A binder for this site on the DUF2442 domain-containing protein has to match a chemically mixed surface. Its strands and loops expose aromatic and aliphatic groups beside histidines, charged side chains and open backbone. Burying the oily parts is favorable, but polar groups that lose their water need new partners.

The target sequence is: MFHKIRAVHTLPDYRLHIQFSEGLTKIYDVKPLFTKWAAFKRLENESELFDDVEVDTGGYGIVWNDELDLSCDELYENGKTVKTPFDGLIAMSDATLLWGLHESTLRKAIAYGKLVNGIDACKYGKQWVISAEAMKREYGQPVN

The starting design, a helical minibinder of 76 residues, is: GELTEEEKEKKREEMKKSPLYYMILKRMKDFFKENKDEIDEDVIEAMKTQMAELANEYYMPLEELLKFLEELLKEQ

Modelled complex:
């Protein structure tokens, strides 16, 4: 599986909000792991530790400490998919990585109207946000 | 460096005038039209989490986004 995690945030009741680099959102419930894996019981007993979760360098998982982590595949396969209006809004840098393209290609696509400015892509300062759906329409499925 | 609170507020005011802000508002409006009977507590919780992220990363005006969300929920 070629999924990468962009962000993790904690939610009440030992749940996690997971955003994948392709713009997919999942909510993952950690509670079933408390009885499945003895090491995960620490998260129930130590609320400060639960809140310390971070995305691993490179986005291949999330980490609480040296002993407690979850893989990207676990979060993807066992998380509940949640649709929001922000699905598929990704940074241009993520789009270049996912589609194997240069930023110059995407900037030209916006300039020439292949990606419609204000609809498919939008600039804020020096940053661009791009619709993953528009990327799929114009360039097909992500290659990474 | 870190931005002062005054500098952050200036960026939020500029964001209110930006095309990105209006694209976000339009996406919210269209989502509620297209998913009328499918907006449950998990969706709302995820939206609020993502709005807080947008406020942090792009200086989206969080209070205005939350206010707009409340308006859309009343229309359901």
């Amino acid at each position: 599986m070629f999924h990468k995690i962009r962000a993790v945030h904690t939610l009440p009741d030992y749940r996690l909000h997971i955003q994948f680099s392709e713009g997919l959102t999942k909510i993952y419930d950690v509670k079933p792991l408390f009885t499945k894996w003895a090491a995960f019981k620490r998260l129930e007993n130590e609320s400060e530790l639960f809140d310390d979760v971070e995305v691993d360098t490179g986005g291949y998982g999330i980490v609480w400490n040296d002993e407690l982590d979850l893989s990207c595949d676990e979060l993807y396969e066992n998380g509940k998919t949640v649709k929001t209006p922000f699905d598929g809004l990704i940074a241009m840098s993520d789009a270049t990585l996912l589609w194997g393209l240069h930023e110059s290609t995407l900037r030209k696509a916006i300039a020439y109207g292949k990606l419609v400015n204000g609809i498919d892509a939008c600039k804020y300062g020096k940053q661009w946000v791009i619709s993953a759906e528009a990327m799929k329409r114009e360039y097909g499925q992500p290659v990474n | 460096g870190e931005l002062t609170e005054e500098e952050k507020e200036k960026k939020r005011e500029e964001m209110k005038k930006s095309p990105l802000y209006y694209m976000i508002l339009k996406r919210m409006k269209d989502f509620f039209k297209e998913n009328k009977d499918e907006i449950d507590e998990d969706v709302i919780e995820a939206m609020k989490t993502q709005m807080a992220e947008l406020a942090n990363e792009y200086y989206m005006p969080l209070e205005e986004l939350l206010k707009f969300l409340e308006e859309l929920l009343k229309e359901q």

All structures and effects on binding described here come from computation, not from experiment. Each round alters the best design so far, called the template.

What does M23W/D42L do to the starting design? Met23, in helix 2, touches target Cys122, while Asp42, in helix 3, meets target Ile27 and forms a salt bridge with Lys80.

The variant is predicted to bind more tightly and becomes the template. Trp23 spreads across target Leu89, Val129 and the stretch from Gly118 to Cys122, hydrogen bonding to the backbone of Gly118 and Ile119. Leu42 rests against target Ile27 and Lys80 without the salt bridge. The broad indole ring, with its NH donor, is a plausible source of the gain, though either change could contribute.

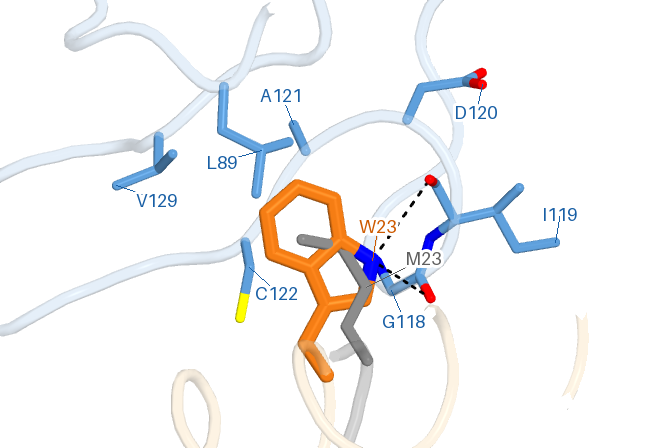
M23W beside target Leu89, Gly118 to Cys122 and Val129, with the old side chain gray, the new one orange and target residues blue. The close-ups each come from a single predicted structure, whose polar contacts are dashed; a bond that most other predictions lack is treated as absent in the text.

How does I24R/R27K fare? In the binder's helix 2, Ile24 lies against target Phe86, and Arg27 touches target Leu89 while hydrogen bonding to the backbone of Pro85.

This is a much poorer predicted binder, so the template stays. Both new side chains touch target Phe86, but Lys27 lacks the backbone bond, and binder Met47 loses contact with target Thr84 and Phe86. Lysine may be unable to copy arginine's bonding geometry, and a charge at position 24 may suit its aromatic neighbor badly.

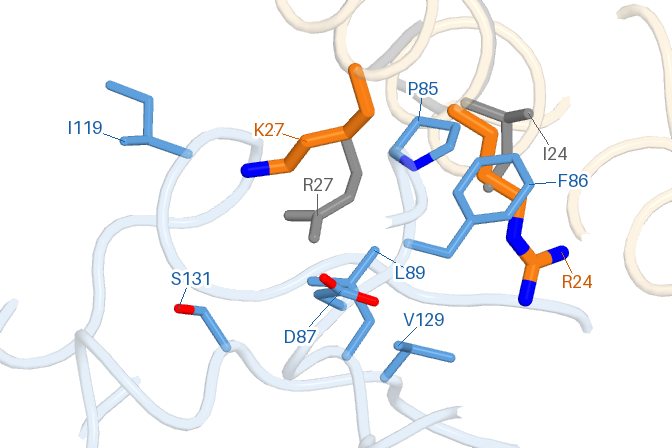
I24R/R27K with target Pro85, Phe86, Asp87 and Leu89.

What follows from E38Q/Q50V? Glu38 sits in a binder loop with no lasting target contact. Gln50, in helix 3, hydrogen bonds to target His17, Thr25, Thr84 and Asp87 and leans on Phe86.

The pair is predicted to be strongly deleterious. Gln38 finds no steady partner either, and Val50 retains only the contact with target Phe86. Valine is probably too short to fill this space, and its side chain cannot hydrogen bond.

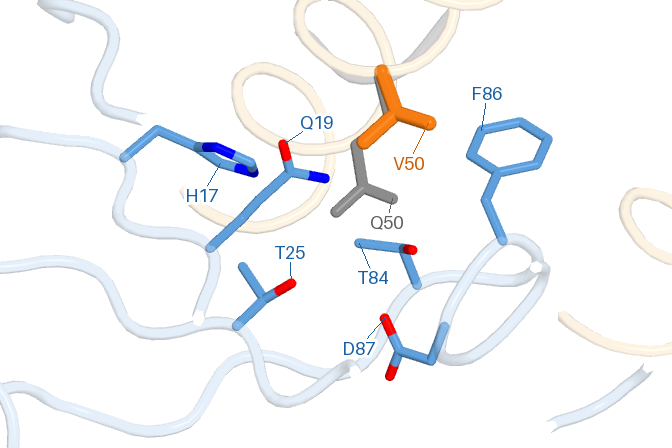
Q50V among target His17, Thr25, Thr84, Phe86 and Asp87.

What happens with A46H/M47Y in helix 3? Ala46 only grazes target His17, Val82 and Thr84, while Met47 lies along target Thr84, Pro85 and Phe86.

The design is predicted to bind far more weakly and is set aside. It cannot be placed reliably on the target, so no contacts explain the result. Crowding by two added rings is one possibility.

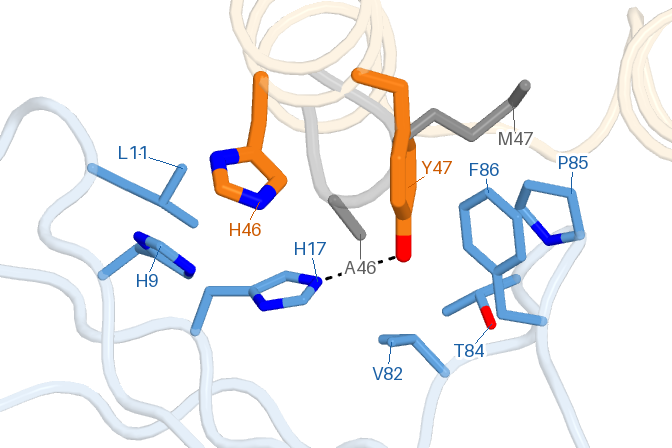
A46H/M47Y near target His17, Val82 and Thr84 to Phe86.

Where does T49V/E57K lead? On helix 3, Thr49 touches target His9 and His17, and Glu57 has no steady partner on the target.

The result is a better predicted binder, and both changes enter the template. Val49 keeps the two histidine contacts and Lys57 forms a salt bridge with target Asp94, although binder Gln50 loses its bond to target Thr25. The new charge pair may help, as may burying a methyl group in place of a hydroxyl; this round cannot separate them.

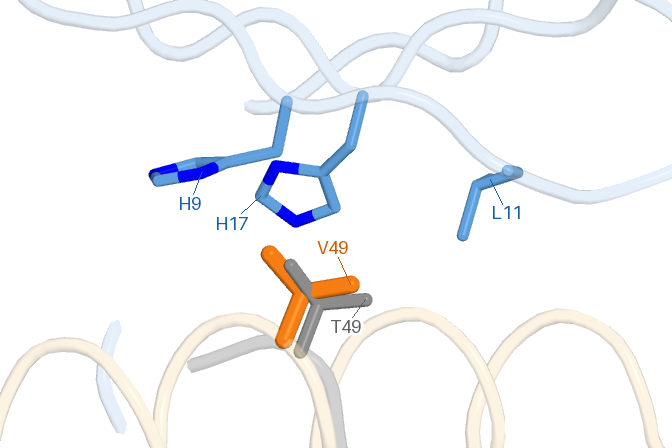
T49V facing target His9, Leu11 and His17.

What is the effect of R27F/E53Q? Binder Arg27 holds the backbone of target Pro85. Glu53, in helix 3, forms a salt bridge with target Arg6 and hydrogen bonds to His9 and Gln19.

Predicted binding is weaker, and the template is kept. Phe27 touches target Leu89 but makes no backbone bond, and Gln53 retains only the bond to target Gln19. Each change removes a polar link, so both may share the cost.

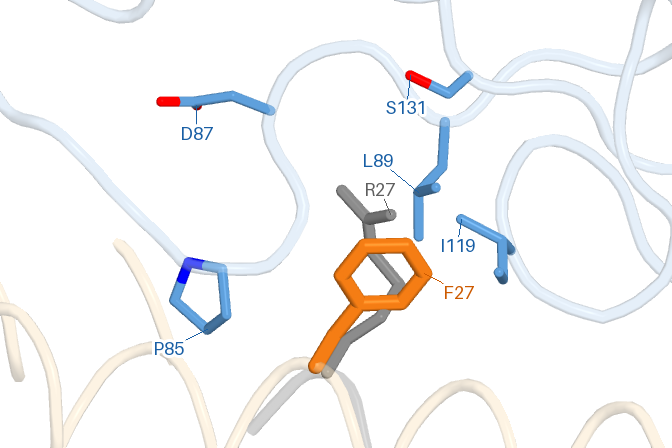
R27F with target Pro85, Asp87 and Leu89.

How does the interface respond to F31E/Q50L? Phe31, in helix 2, covers target Lys83, Thr84 and Pro85, while Gln50 now hydrogen bonds to target His17, Thr84 and Asp87.

A much poorer predicted binder results. Glu31 reaches only target Pro85. Leu50 fits among target His17, Gln19, Thr84 and Phe86 without hydrogen bonds, and binder Glu45 loses its salt bridge to target Arg15. Replacing the loop's aromatic cover with a carboxylate could matter as much as the change at position 50.

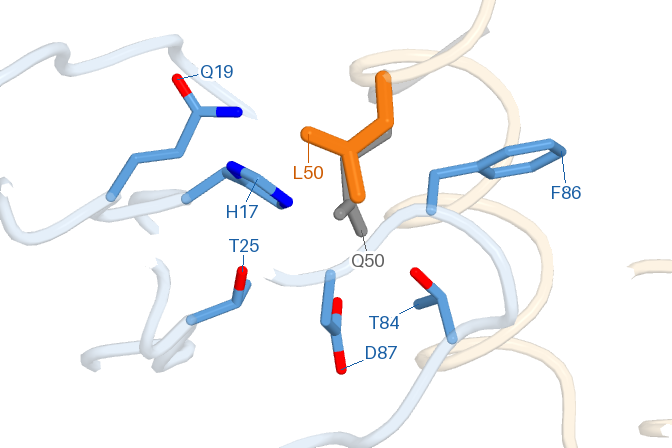
Q50L among target His17, Gln19, Thr84 and Phe86.

What about V43Y/Q50M? Val43, in helix 3, touches target Val82, and Gln50 sits between target His17 and the loop bearing Thr84 and Asp87.

Together they are predicted to be deleterious. Tyr43 adds a contact with target Lys83, and Met50 touches target His17, Gln19 and Phe86 but makes no hydrogen bonds. The cost could lie in those lost bonds or in accommodating the bulkier tyrosine.

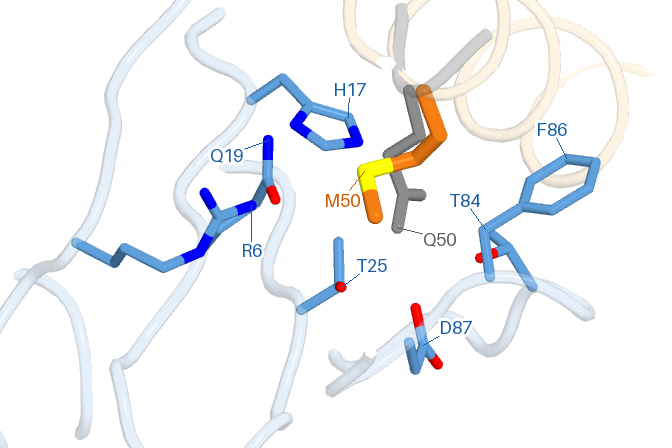
Q50M with target His17, Gln19, Thr84, Phe86 and Asp87.

What comes of W23M/R27M? Binder Trp23 spans the target patch around Gly118 to Cys122, and Arg27, a helical turn away, bonds to target Pro85.

This variant is predicted to bind more weakly than the template. Met23 reaches only target Cys122 and Ser131, and Met27 touches target Gly88 and Leu89. Methionine's side chain donates no hydrogen bond, so the loss likely reflects missing links to the target backbone as well as reduced coverage.

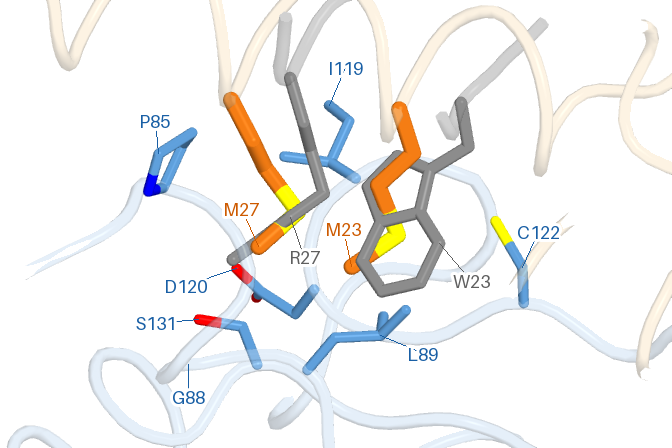
W23M/R27M near target Pro85, Gly88, Leu89, Cys122 and Ser131.

How does M15F/E53M compare with the template? Met15, in helix 1, rests on target Tyr124, while Glu53 engages target Arg6, His9 and Gln19.

It is a poorer predicted binder. Phe15 still meets target Tyr124, but Met53 merely brushes target Ala7, His17 and Gln19. A nonpolar side chain seems a weak match for this polar patch, though a cost from Phe15 cannot be excluded.

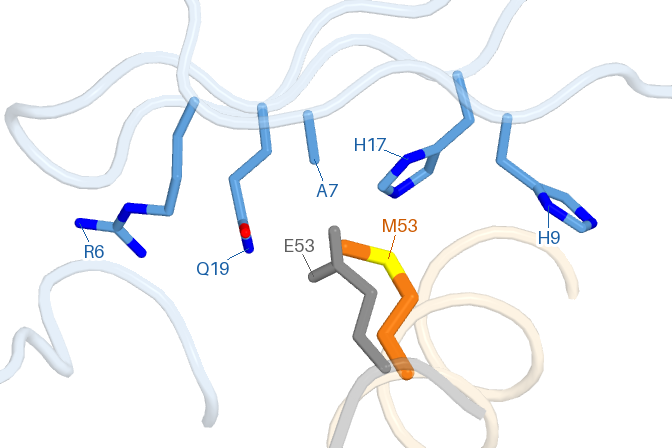
E53M facing target Arg6, Ala7, His9, His17 and Gln19.

What does K57Y/Y58N bring? Further along helix 3, Lys57 pairs with target Asp94 and Tyr58 touches target Val129.

The changes are predicted to be about neutral and are not carried forward. Neither new residue keeps a steady target contact, which suggests that this part of the interface contributes little. Salt bridges exposed to water are often worth little, and this one may not explain the earlier gain from T49V/E57K.

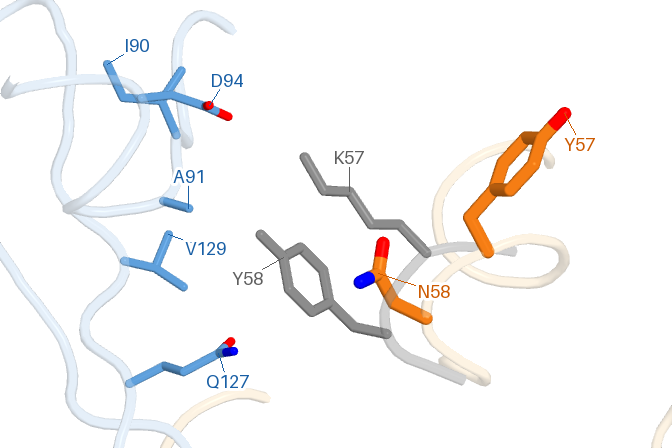
K57Y/Y58N near target Ile90, Ala91, Asp94 and Val129.

How does M47F/V49K turn out? Binder Met47 follows the target loop from Thr84 to Phe86, and Val49 sits against target His9 and His17.

The design is predicted to bind much more weakly. Phe47 keeps target Thr84 and Pro85 but misses Phe86, while Lys49 trades target His17 for Leu11. Binder Val43 also leaves target Val82. Taken with the M47Y round, this hints that a rigid ring fits less well than flexible methionine, although the lysine's charge may also hurt.

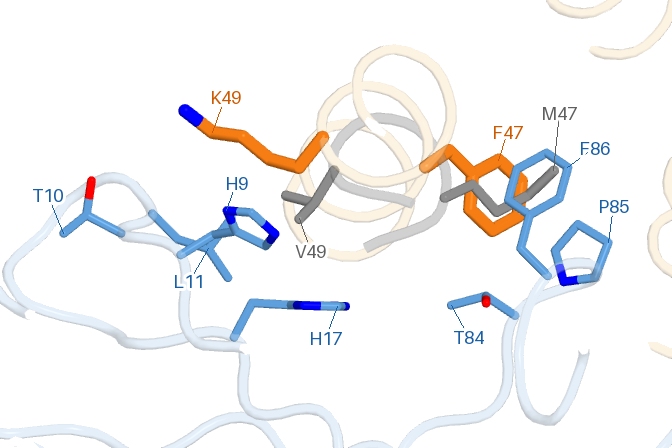
M47F/V49K with target His9, Leu11, His17 and Thr84 to Phe86.

What is the result of R27E/V49I? Binder Arg27 contacts target Pro85 and Leu89, and Val49 contacts the two target histidines.

The prediction is strongly deleterious. Ile49 keeps both histidines and adds target Leu11, whereas Glu27 hardly reaches target Pro85. The charge reversal is the likelier cause: a carboxylate cannot donate a bond to a backbone carbonyl, and nearby target Asp87 may repel it.

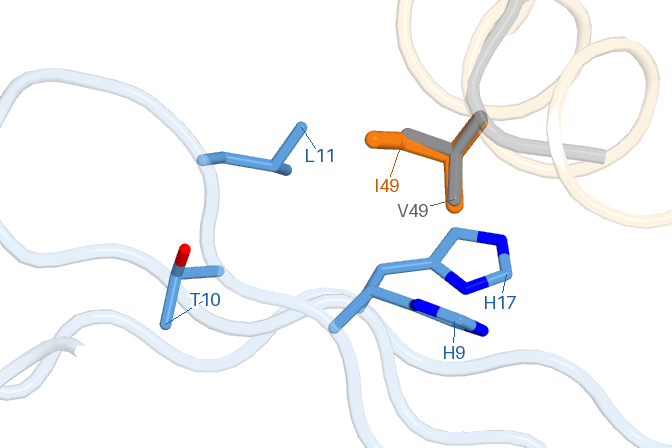
V49I beside target His9, Thr10, Leu11 and His17.

Where does S18L/Q50M leave the design? Ser18, in a binder loop, skims target Tyr124, and Gln50 bonds to target His17, Thr84 and Asp87.

Predicted binding is about the same, so the template stands. Leu18 settles against target Tyr124, and Met50 touches target His17, Thr84 and Phe86 without hydrogen bonding. Either methionine replaces glutamine adequately by filling the same space, or Leu18 offsets a loss. Tyr43 may therefore bear some of the cost of V43Y/Q50M.

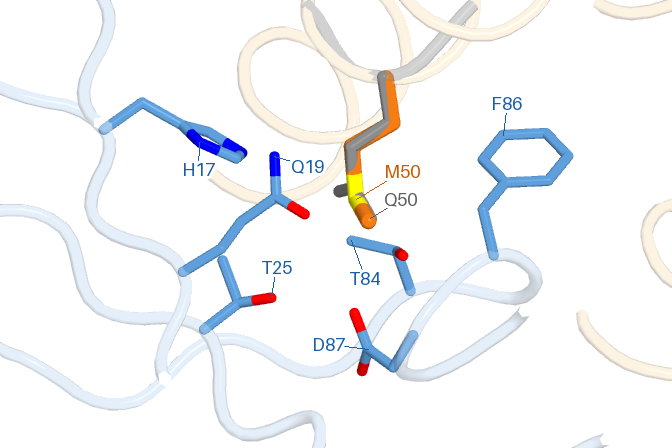
Q50M among target His17, Thr25, Thr84, Phe86 and Asp87.

What do W23H/R27W do together? Binder Trp23 bonds to the backbone of target Gly118 and covers the surface around it, while Arg27 bonds to target Pro85.

They make a far poorer predicted binder. His23 preserves the backbone bond but touches only target Gly118 and Cys122, and Trp27 contacts just target Leu89. The smaller ring's lost coverage and the missing Pro85 bond probably both count.

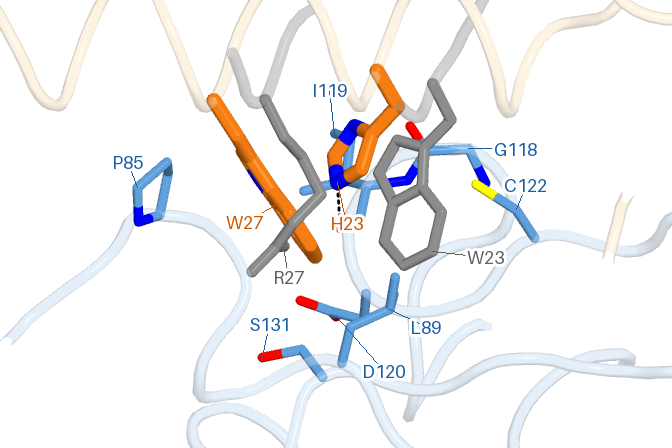
W23H/R27W with target Pro85, Leu89, Gly118 and Cys122.

How does M15W/E53D perform? Binder Met15 touches target Tyr124, and Glu53 links target Arg6, His9 and Gln19.

The variant is predicted to bind more weakly. Trp15 has no steady target contact, and Asp53 bonds only to target His9. Aspartate keeps the charge but is one methylene shorter, apparently too short to reach target Arg6 and Gln19. The lost contact at position 15 may add to the cost.

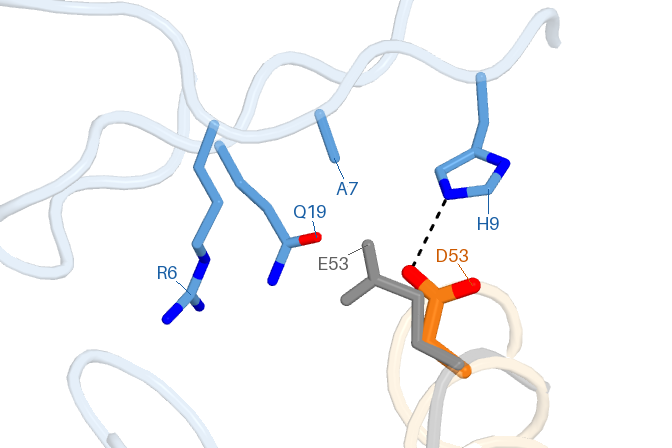
E53D facing target Arg6, Ala7, His9 and Gln19.

The best design overall carries M23W/D42L/T49V/E57K and is predicted to bind far more tightly than the start, with a confidently modelled interface.

Its sequence is: GELTEEEKEKKREEMKKSPLYYWILKRMKDFFKENKDEIDELVIEAMKVQMAELANKYYMPLEELLKFLEELLKEQ

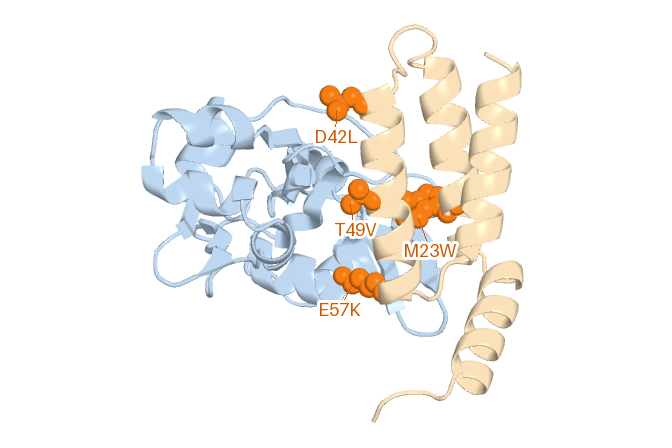
The final complex, with the target pale blue, the binder pale orange and the side chains that differ from the start as orange spheres.

Because the changes came in pairs, preferences at single positions are inferences. On helix 2, the predictions favor tryptophan at 23, covering the target from Gly118 to Cys122 while bonding to its backbone, and arginine at 27, reaching the backbone of target Pro85. They also favor a nonpolar cover for the target loop from Lys83 to Phe86, supplied by binder Ile24, Phe31 and a flexible Met47, alongside Met28, Met51 and Leu54.

On helix 3, they favor a compact nonpolar residue such as valine at 49, a long unbranched side chain at 50 (glutamine, or perhaps methionine), and glutamate at 53, with both the charge and the reach to meet target Arg6. Leucine suits position 42, and positions 57 and 58 appear tolerant. The predictions argue against shrinking Trp23, replacing Arg27 or Glu53, shortening the side chain at 50, placing rings at 46 and 47, and introducing charges at 24, 31 or 49.